Redesigning a nanobody against a bacterial four helix bundle protein

The target is a bacterial four helix bundle protein: MSESLVYKKAFHFSIDIVNFYKTLLKDKKEYILSKQLLRCGTSVGANIKEALDAQSKPDFLSKMNIALKEASEVEYWLDLLKSIDYLDEKLYRDLMSQCIELNRMLSAIVKTVKCQVKQIKDFS

The starting nanobody, numbered sequentially along its chain: QVQLVESGGGLVQPGGSLRLSCAASGFISDFLGIGWYRQAPGKQRELVARFILASLKDYADSVKGRFTISGDNAKNTVYLQMNSLKPEDTAVYYCNAEKPDSGGGGGVYDYWGQGTQVTVSS

Predicted starting complex, target first:
């Protein structure tokens, strides 16, 4: 079964977020900020999944914009957790890199869906 | 790099039908969008029909109800069934695939086929 690239990457990201959440519980005994990260971090993929089942372009865009908002919130929590030394530099760079890639892909998808004309100089 | 090969264009009378094919060298699921644009001489290349994320179908208003996009994931091929063709459908039809920058740079690369001529005339 063929799945979209953005969904595959978002699901992988969700797995990494869950694994990091588990370390916050066990190693740092942190139960509050970790839940905020878990919620938004796993919601990116969940909203992409809903968009793939959308019945209309507006519904599709709505779900994609929610996924973008969740990805932006993940960036905030990763920065915060890094700043308070609950997230080491190596894992921070990995999680943040994945989040930024998802944000860029989702942004490109939204722009693509809104655009219906392409300019090619060789034909004008 | 993605290669797209179109086929199925030709000359047809008004009211006729044609089926276009676009074979892609990569997986359709890897594209943000894949489908057809068309261009008549002196005009912009405009959307005809496309898949978004291999799921959402997006049609130009001028072809809704007459054209149908479909895909075969096993063959990495998308099809455009064109029914009830009109003279204003005369154009070069280009397959287009949109793929995100593999390095995460935030851009989108457009890949185009060579084009296939569709001519609708009495």
């Amino acid at each position: 079964m063929s799945e979209s690239l953005v969904y595959k990457k978002a699901f992988h990201f969700s797995i990494d977020i869950v694994n990091f959440y588990k370390t916050l519980l066990k190693d740092k005994k942190e139960y509050i900020l970790s839940k905020q990260l878990l919620r938004c971090g796993t919601s990116v993929g969940a909203n992409i999944k809903e968009a793939l089942d959308a019945q209309s372009k507006p519904d599709f865009l709505s779900k994609m914009n929610i996924a973008l908002k969740e990805a932006s919130e993940v960036e905030y929590w990763l920065d915060l957790l890094k700043s308070i030394d609950y997230l080491d530099e190596k894992l921070y760079r990995d999680l943040m890199s994945q989040c930024i890639e998802l944000n860029r892909m989702l942004s490109a998808i939204v722009k693509t869906v809104k655009c219906q004309v392409k300019q090619i100089k060789d034909f004008s | 790099q993605v290669q797209l090969v179109e086929s199925g264009g030709g000359l047809v009378q008004p009211g006729g039908s044609l089926r276009l094919s676009c074979a892609a060298s990569g997986f359709i699921s890897d594209f943000l969008g894949i489908g057809w644009y068309r261009q008549a001489p002196g005009k912009q290349r405009e959307l005809v029909a496309r898949f978004i994320l291999a799921s959402l179908k997006d049609y130009a208003d001028s072809v809704k109800g007459r054209f149908t996009i479909s895909g075969d994931n096993a063959k990495n091929t998308v099809y455009l069934q064109m029914n009830s063709l009109k003279p204003e459908d005369t154009a070069v039809y280009y397959c287009n695939a949109e793929k995100p920058d593999s390095g995460g740079g935030g851009g989108v690369y457009d890949y185009w086929g060579q084009g296939t001529q569709v001519t609708v005339s009495s």

Nothing here has been made or tested; all structures and binding effects are predictions.

The first mutant combines S29R, R50L and D58E. In the nanobody, Ser29 hydrogen-bonds to target Ser2, Arg50 to the backbone of target Thr112, Val113 and Cys115, and Asp58 pairs with target Lys57. Is this an improvement or a regression?

Prediction: a regression. No reliable bound structure emerges. Leucine cannot supply Arg50's hydrogen bonds, though any of the replacements could be responsible.

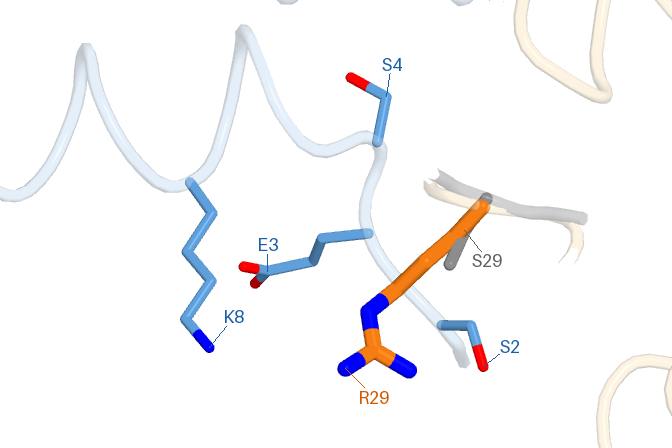
S29R near target Ser2, Glu3 and Ser4, with the old side chain gray, the new one orange and the target blue. Throughout, dashed lines are the polar contacts of just the one model drawn; the description keeps to bonds found in a majority of the models.

Next come S29K, I52L and L53S. Besides Ser29, these alter CDR2's Ile52, against target Phe60 and Val113, and Leu53, against target Val6, Leu52, Phe60 and Ile109. Do they compromise binding?

Prediction: yes. The complex becomes uncertain, perhaps because a small, polar serine leaves that hydrophobic patch uncovered.

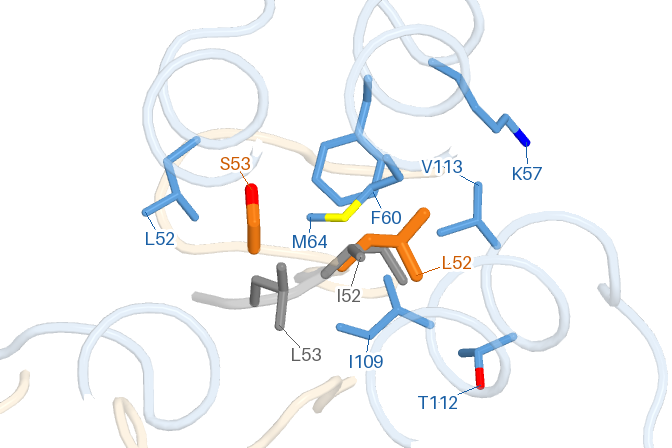
I52L and L53S beside target Leu52, Phe60, Ile109 and Val113.

L53W changes the same leucine, alongside V108A and D110N in CDR3, where Val108 rests on target Ala108 and Asp110 forms a salt bridge with target Lys118. Does binding get better or worse?

Prediction: worse. The nanobody finds no convincing placement. Added bulk, a trimmed contact and a lost charge are all candidate causes.

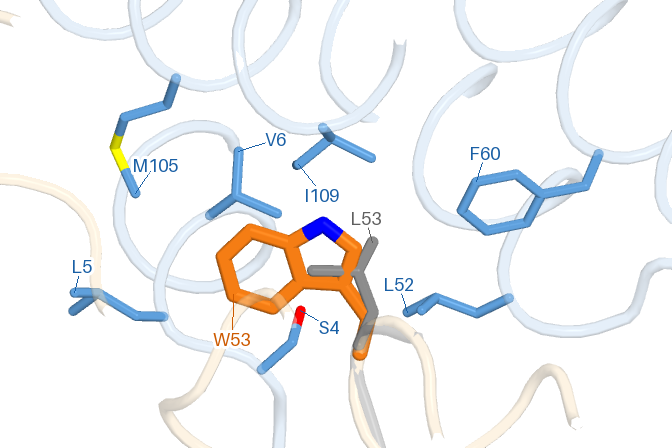
L53W among target Val6, Leu52, Phe60 and Ile109.

L56A shortens a CDR2 leucine lying against target Ser56, Lys57 and Phe60. Does this mutant bind more or less avidly than the incumbent?

Prediction: less avidly. Its binding mode is unresolved. Alanine probably cannot reach far enough to cover Phe60.

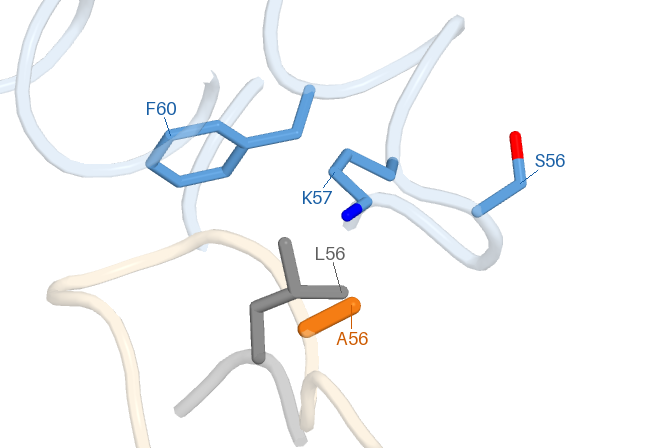
L56A beside target Ser56, Lys57 and Phe60.

Now L53W appears alone, replacing the leucine between target Val6, Leu52, Phe60 and Ile109. Any binding penalty?

Prediction: yes, a penalty. Again there is no dependable complex. Tryptophan is hydrophobic too, so its size or shape is the likely problem.

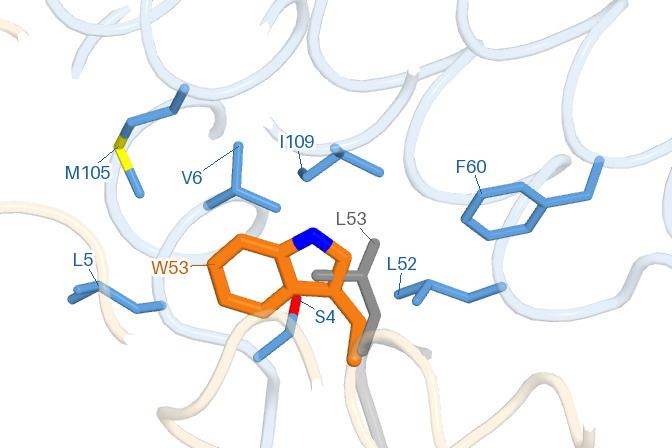
L53W with target Val6, Leu52, Phe60 and Ile109.

G33A adds a methyl group to a CDR1 glycine with no consistent target contact. Improvement or regression?

Prediction: an improvement, and this becomes the incumbent. Ala33 only grazes target Thr112, which explains little; it may instead steady the nanobody's backbone.

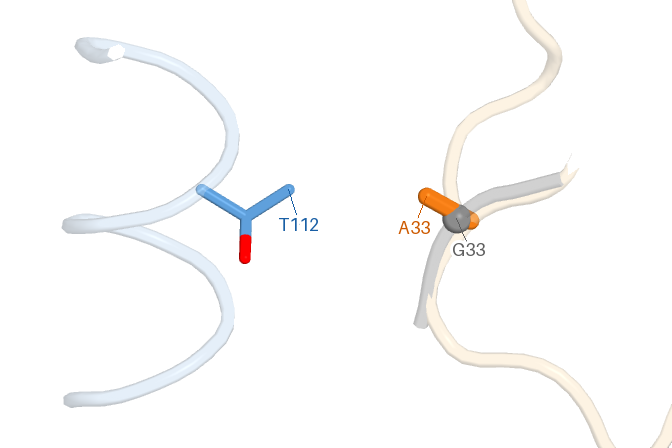
G33A near target Thr112.

Next door, L32F replaces a leucine that sits against target Ala108, Ile109 and Thr112. Does it compromise binding?

Prediction: yes, severely. No trustworthy arrangement remains, suggesting that a rigid ring fits poorly against this helix.

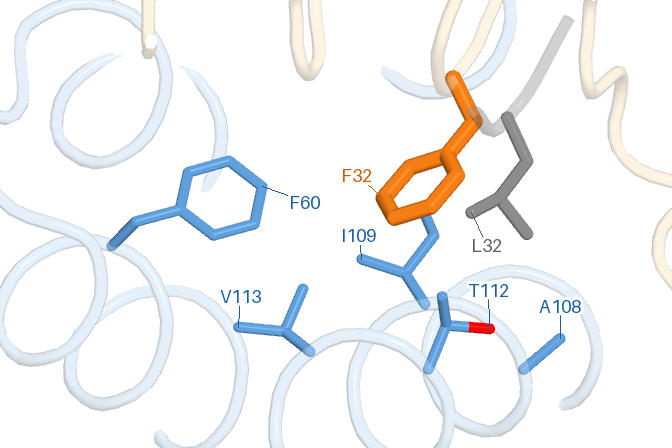
L32F facing target Ala108, Ile109 and Thr112.

S55D replaces a CDR2 serine that just brushes target Leu52. Does binding get better or worse?

Prediction: much worse. The complex is no longer well defined. A short, charged side chain may be costly to shield from water beside a leucine.

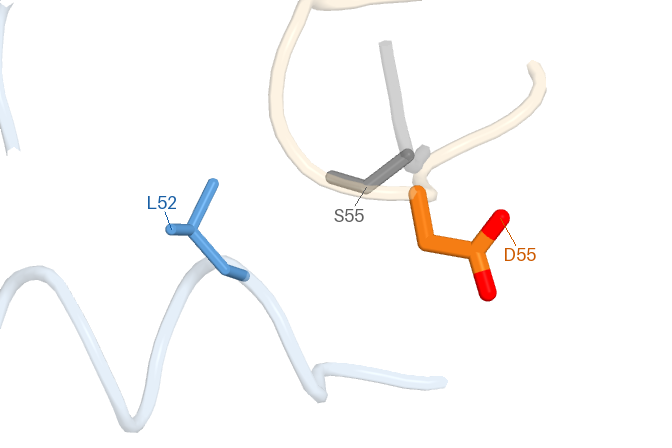
S55D near target Leu52.

S55Q revisits that serine, together with E98D and G107A in CDR3. Glu98 hydrogen-bonds to target Thr112 and pairs with target Lys118, while Gly107 has no stable contact. Is binding more or less avid?

Prediction: far more avid, and all three replacements carry forward. Gln55 hydrogen-bonds to the backbone of target Leu52, Asp98 keeps both polar interactions, and Ala107 skims target Arg104. The nanobody's Ser29 gains a backbone hydrogen bond with target Leu5, and its Leu32 trades target Ala108 and Thr112 for Met105. Glutamine's neutral reach may help, but no single replacement can take the credit.

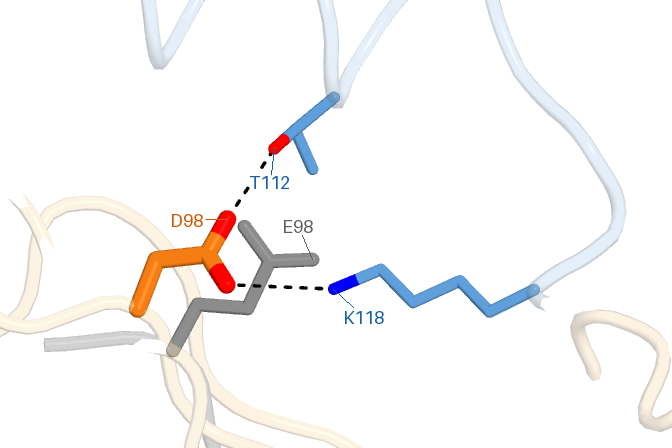
E98D with target Thr112 and Lys118.

G106K replaces a CDR3 glycine in light contact with target Glu101, Arg104 and Met105. Any binding penalty?

Prediction: yes, a large one. Lys106 forms no salt bridge with Glu101 and merely brushes Arg104. The nanobody loses Ser29's new backbone bond, and Leu32 slips off target Met105. The loop may need glycine's flexibility, or the two positive charges may repel.

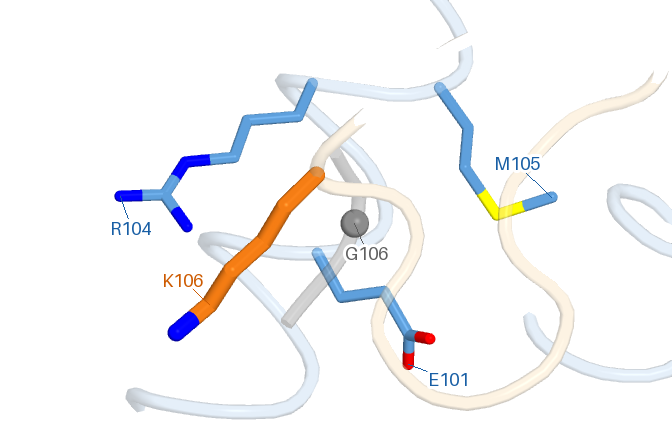
G106K near target Glu101, Arg104 and Met105.

The next mutant carries L32M, N96T and G104Q. The nanobody's Leu32 now covers target Met105 and Ile109, Asn96 hydrogen-bonds to target Lys118, and Gly104 grazes target Glu101. Improvement or regression?

Prediction: a large regression. Met32 lies against target Ala108, Ile109 and Thr112, Gln104 skims Arg104, and Thr96 scarcely reaches Lys118. The backbone bonds from nanobody Arg45 to Lys118 and from Gln55 to target Leu52 also disappear. A looser hold on Lys118 plausibly contributes.

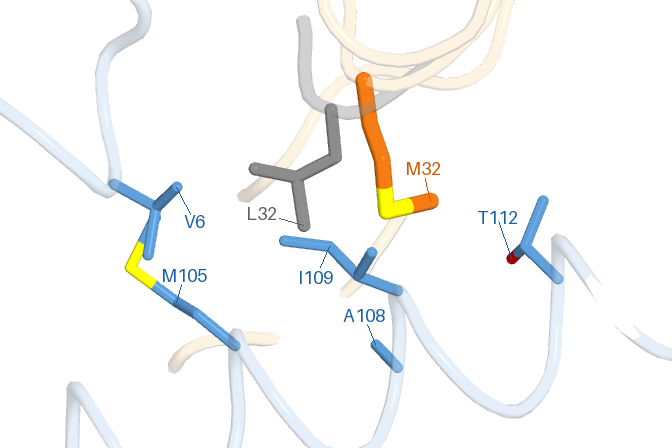
L32M among target Met105, Ala108, Ile109 and Thr112.

Then come A54L, D98E and G105S. The nanobody's Ala54 brushes target Ser2, Asp98 engages target Thr112 and Lys118, and Gly105's backbone hydrogen-bonds to target Arg104. Do these compromise binding?

Prediction: no, they strengthen it, giving a new incumbent. The restored Glu98 keeps both polar interactions and again nestles against Thr112. Ser105 retains the backbone bond, and Leu54 has no lasting contact. Nanobody Leu56 and Pro100 pick up target Lys57 and Leu5, respectively, although Gln55's hydrogen bond goes, as does Arg50's to target Val113. Closer packing may outweigh those losses.

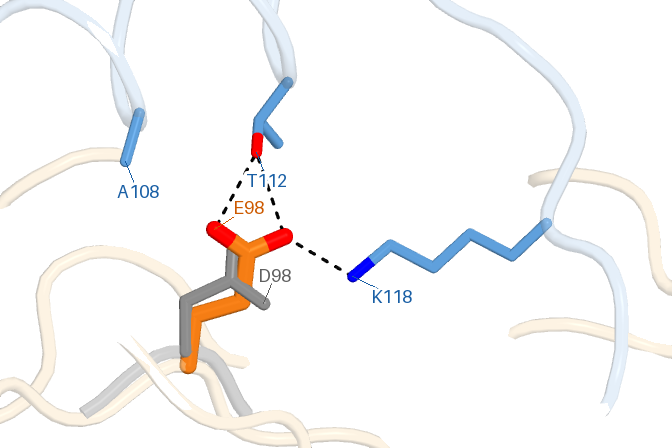
D98E with target Ala108, Thr112 and Lys118.

I52R replaces the nanobody isoleucine against target Phe60 and Val113. Does binding get better or worse?

Prediction: much worse. No credible complex is found. Arginine probably suffers from bringing a positive charge onto a hydrophobic surface near target Lys57.

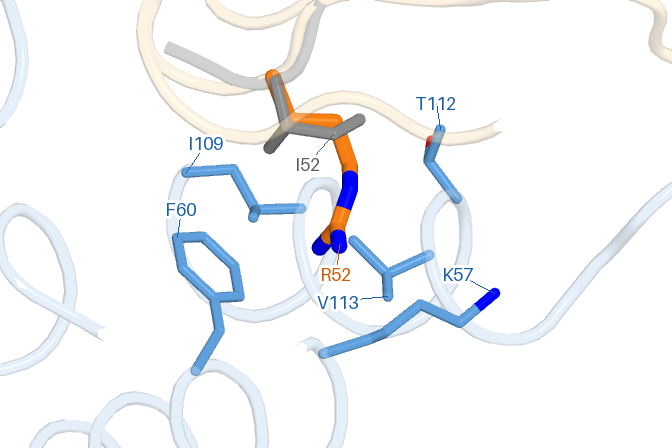
I52R among target Lys57, Phe60 and Val113.

L56R, E98R and P100V arrive together. The nanobody's Leu56 covers target Lys57 and Phe60, Glu98 holds target Thr112 and Lys118, and Pro100 touches target Leu5 and Met105. Is binding more or less avid?

Prediction: far less avid. The nanobody's position becomes uncertain. Both arginines replace residues that face target lysines, so repulsion is a reasonable suspect, though untested separately.

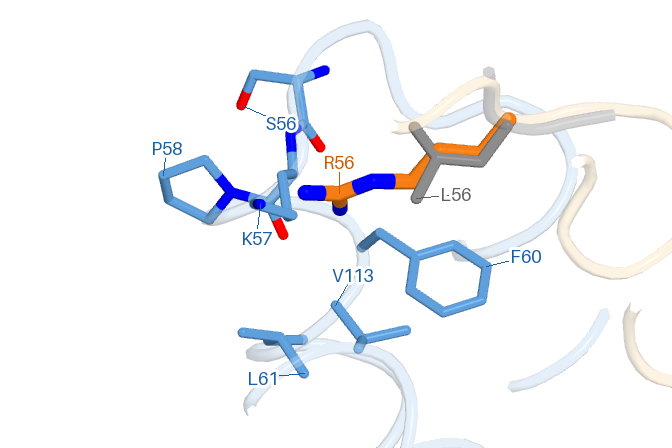
L56R beside target Ser56, Lys57 and Phe60.

Another mutant combines I52Y, P100I and G104N. The nanobody's Ile52 contacts target Phe60 and Val113, Pro100 contacts target Leu5 and Met105, and Gly104 grazes target Ser97 and Glu101. Any binding penalty?

Prediction: yes, a large one. Tyr52 keeps Val113 but loses Phe60, Ile100 meets target Met105, Ala108 and Ile109, and Asn104's backbone bonds to target Arg104. The nanobody shifts, and framework Arg45 and Leu47 lose their backbone bonds to target Lys118 and Gln116. The larger side chains may force it out of register.

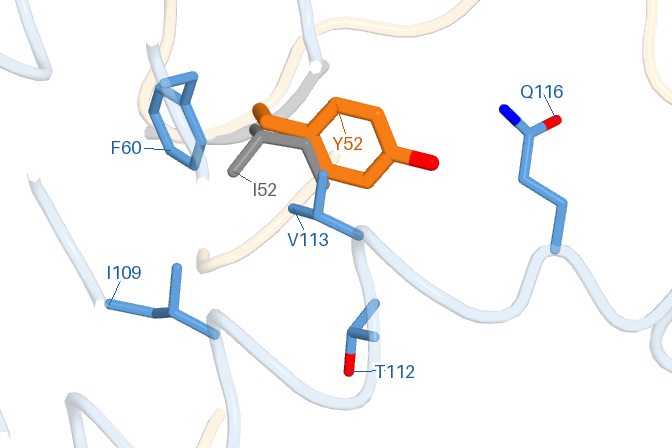
I52Y among target Phe60, Val113 and Gln116.

The best design carries G33A, A54L, S55Q, G105S and G107A. It has a confidently modelled interface and is predicted to bind far better than the start.

Its sequence: QVQLVESGGGLVQPGGSLRLSCAASGFISDFLAIGWYRQAPGKQRELVARFILLQLKDYADSVKGRFTISGDNAKNTVYLQMNSLKPEDTAVYYCNAEKPDSGGSGAVYDYWGQGTQVTVSS

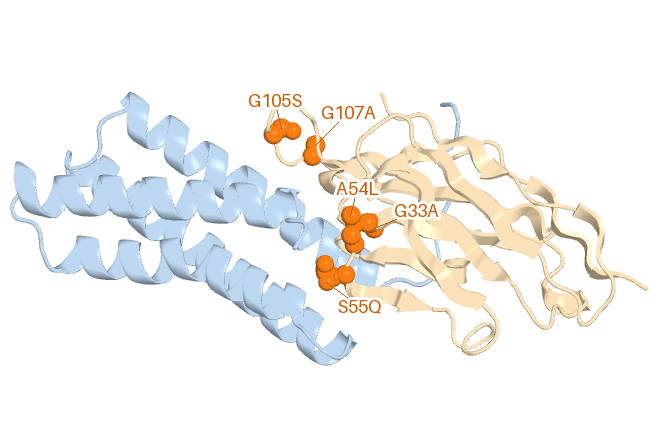
The final complex, with the target pale blue, the nanobody pale orange and side chains that differ from the start as orange spheres.

For this target, the predictions favor medium-sized aliphatic side chains on its hydrophobic face. The nanobody's Ile52, Leu53 and Leu56 surround target Phe60, while Leu32 and Pro100 cover target Met105. Aromatics at 32 or 53, arginine at 52 and alanine at 56 each hurt on their own.

The target's tail calls for polar partners. Its Lys118 is held by nanobody Asn96, an acid at 98 and Asp110, while Arg45, Leu47 and Arg50 hydrogen-bond to the backbone in and just before the tail. Nanobody Asp58 pairs with target Lys57.

The predicted gains come at the nanobody's margins: alanine at 33 and, as parts of combinations, Leu54, Gln55, Ser105 and Ala107. Light contact does not make a position tolerant, however, and the predictions argue strongly against aspartate at 55 and lysine at 106.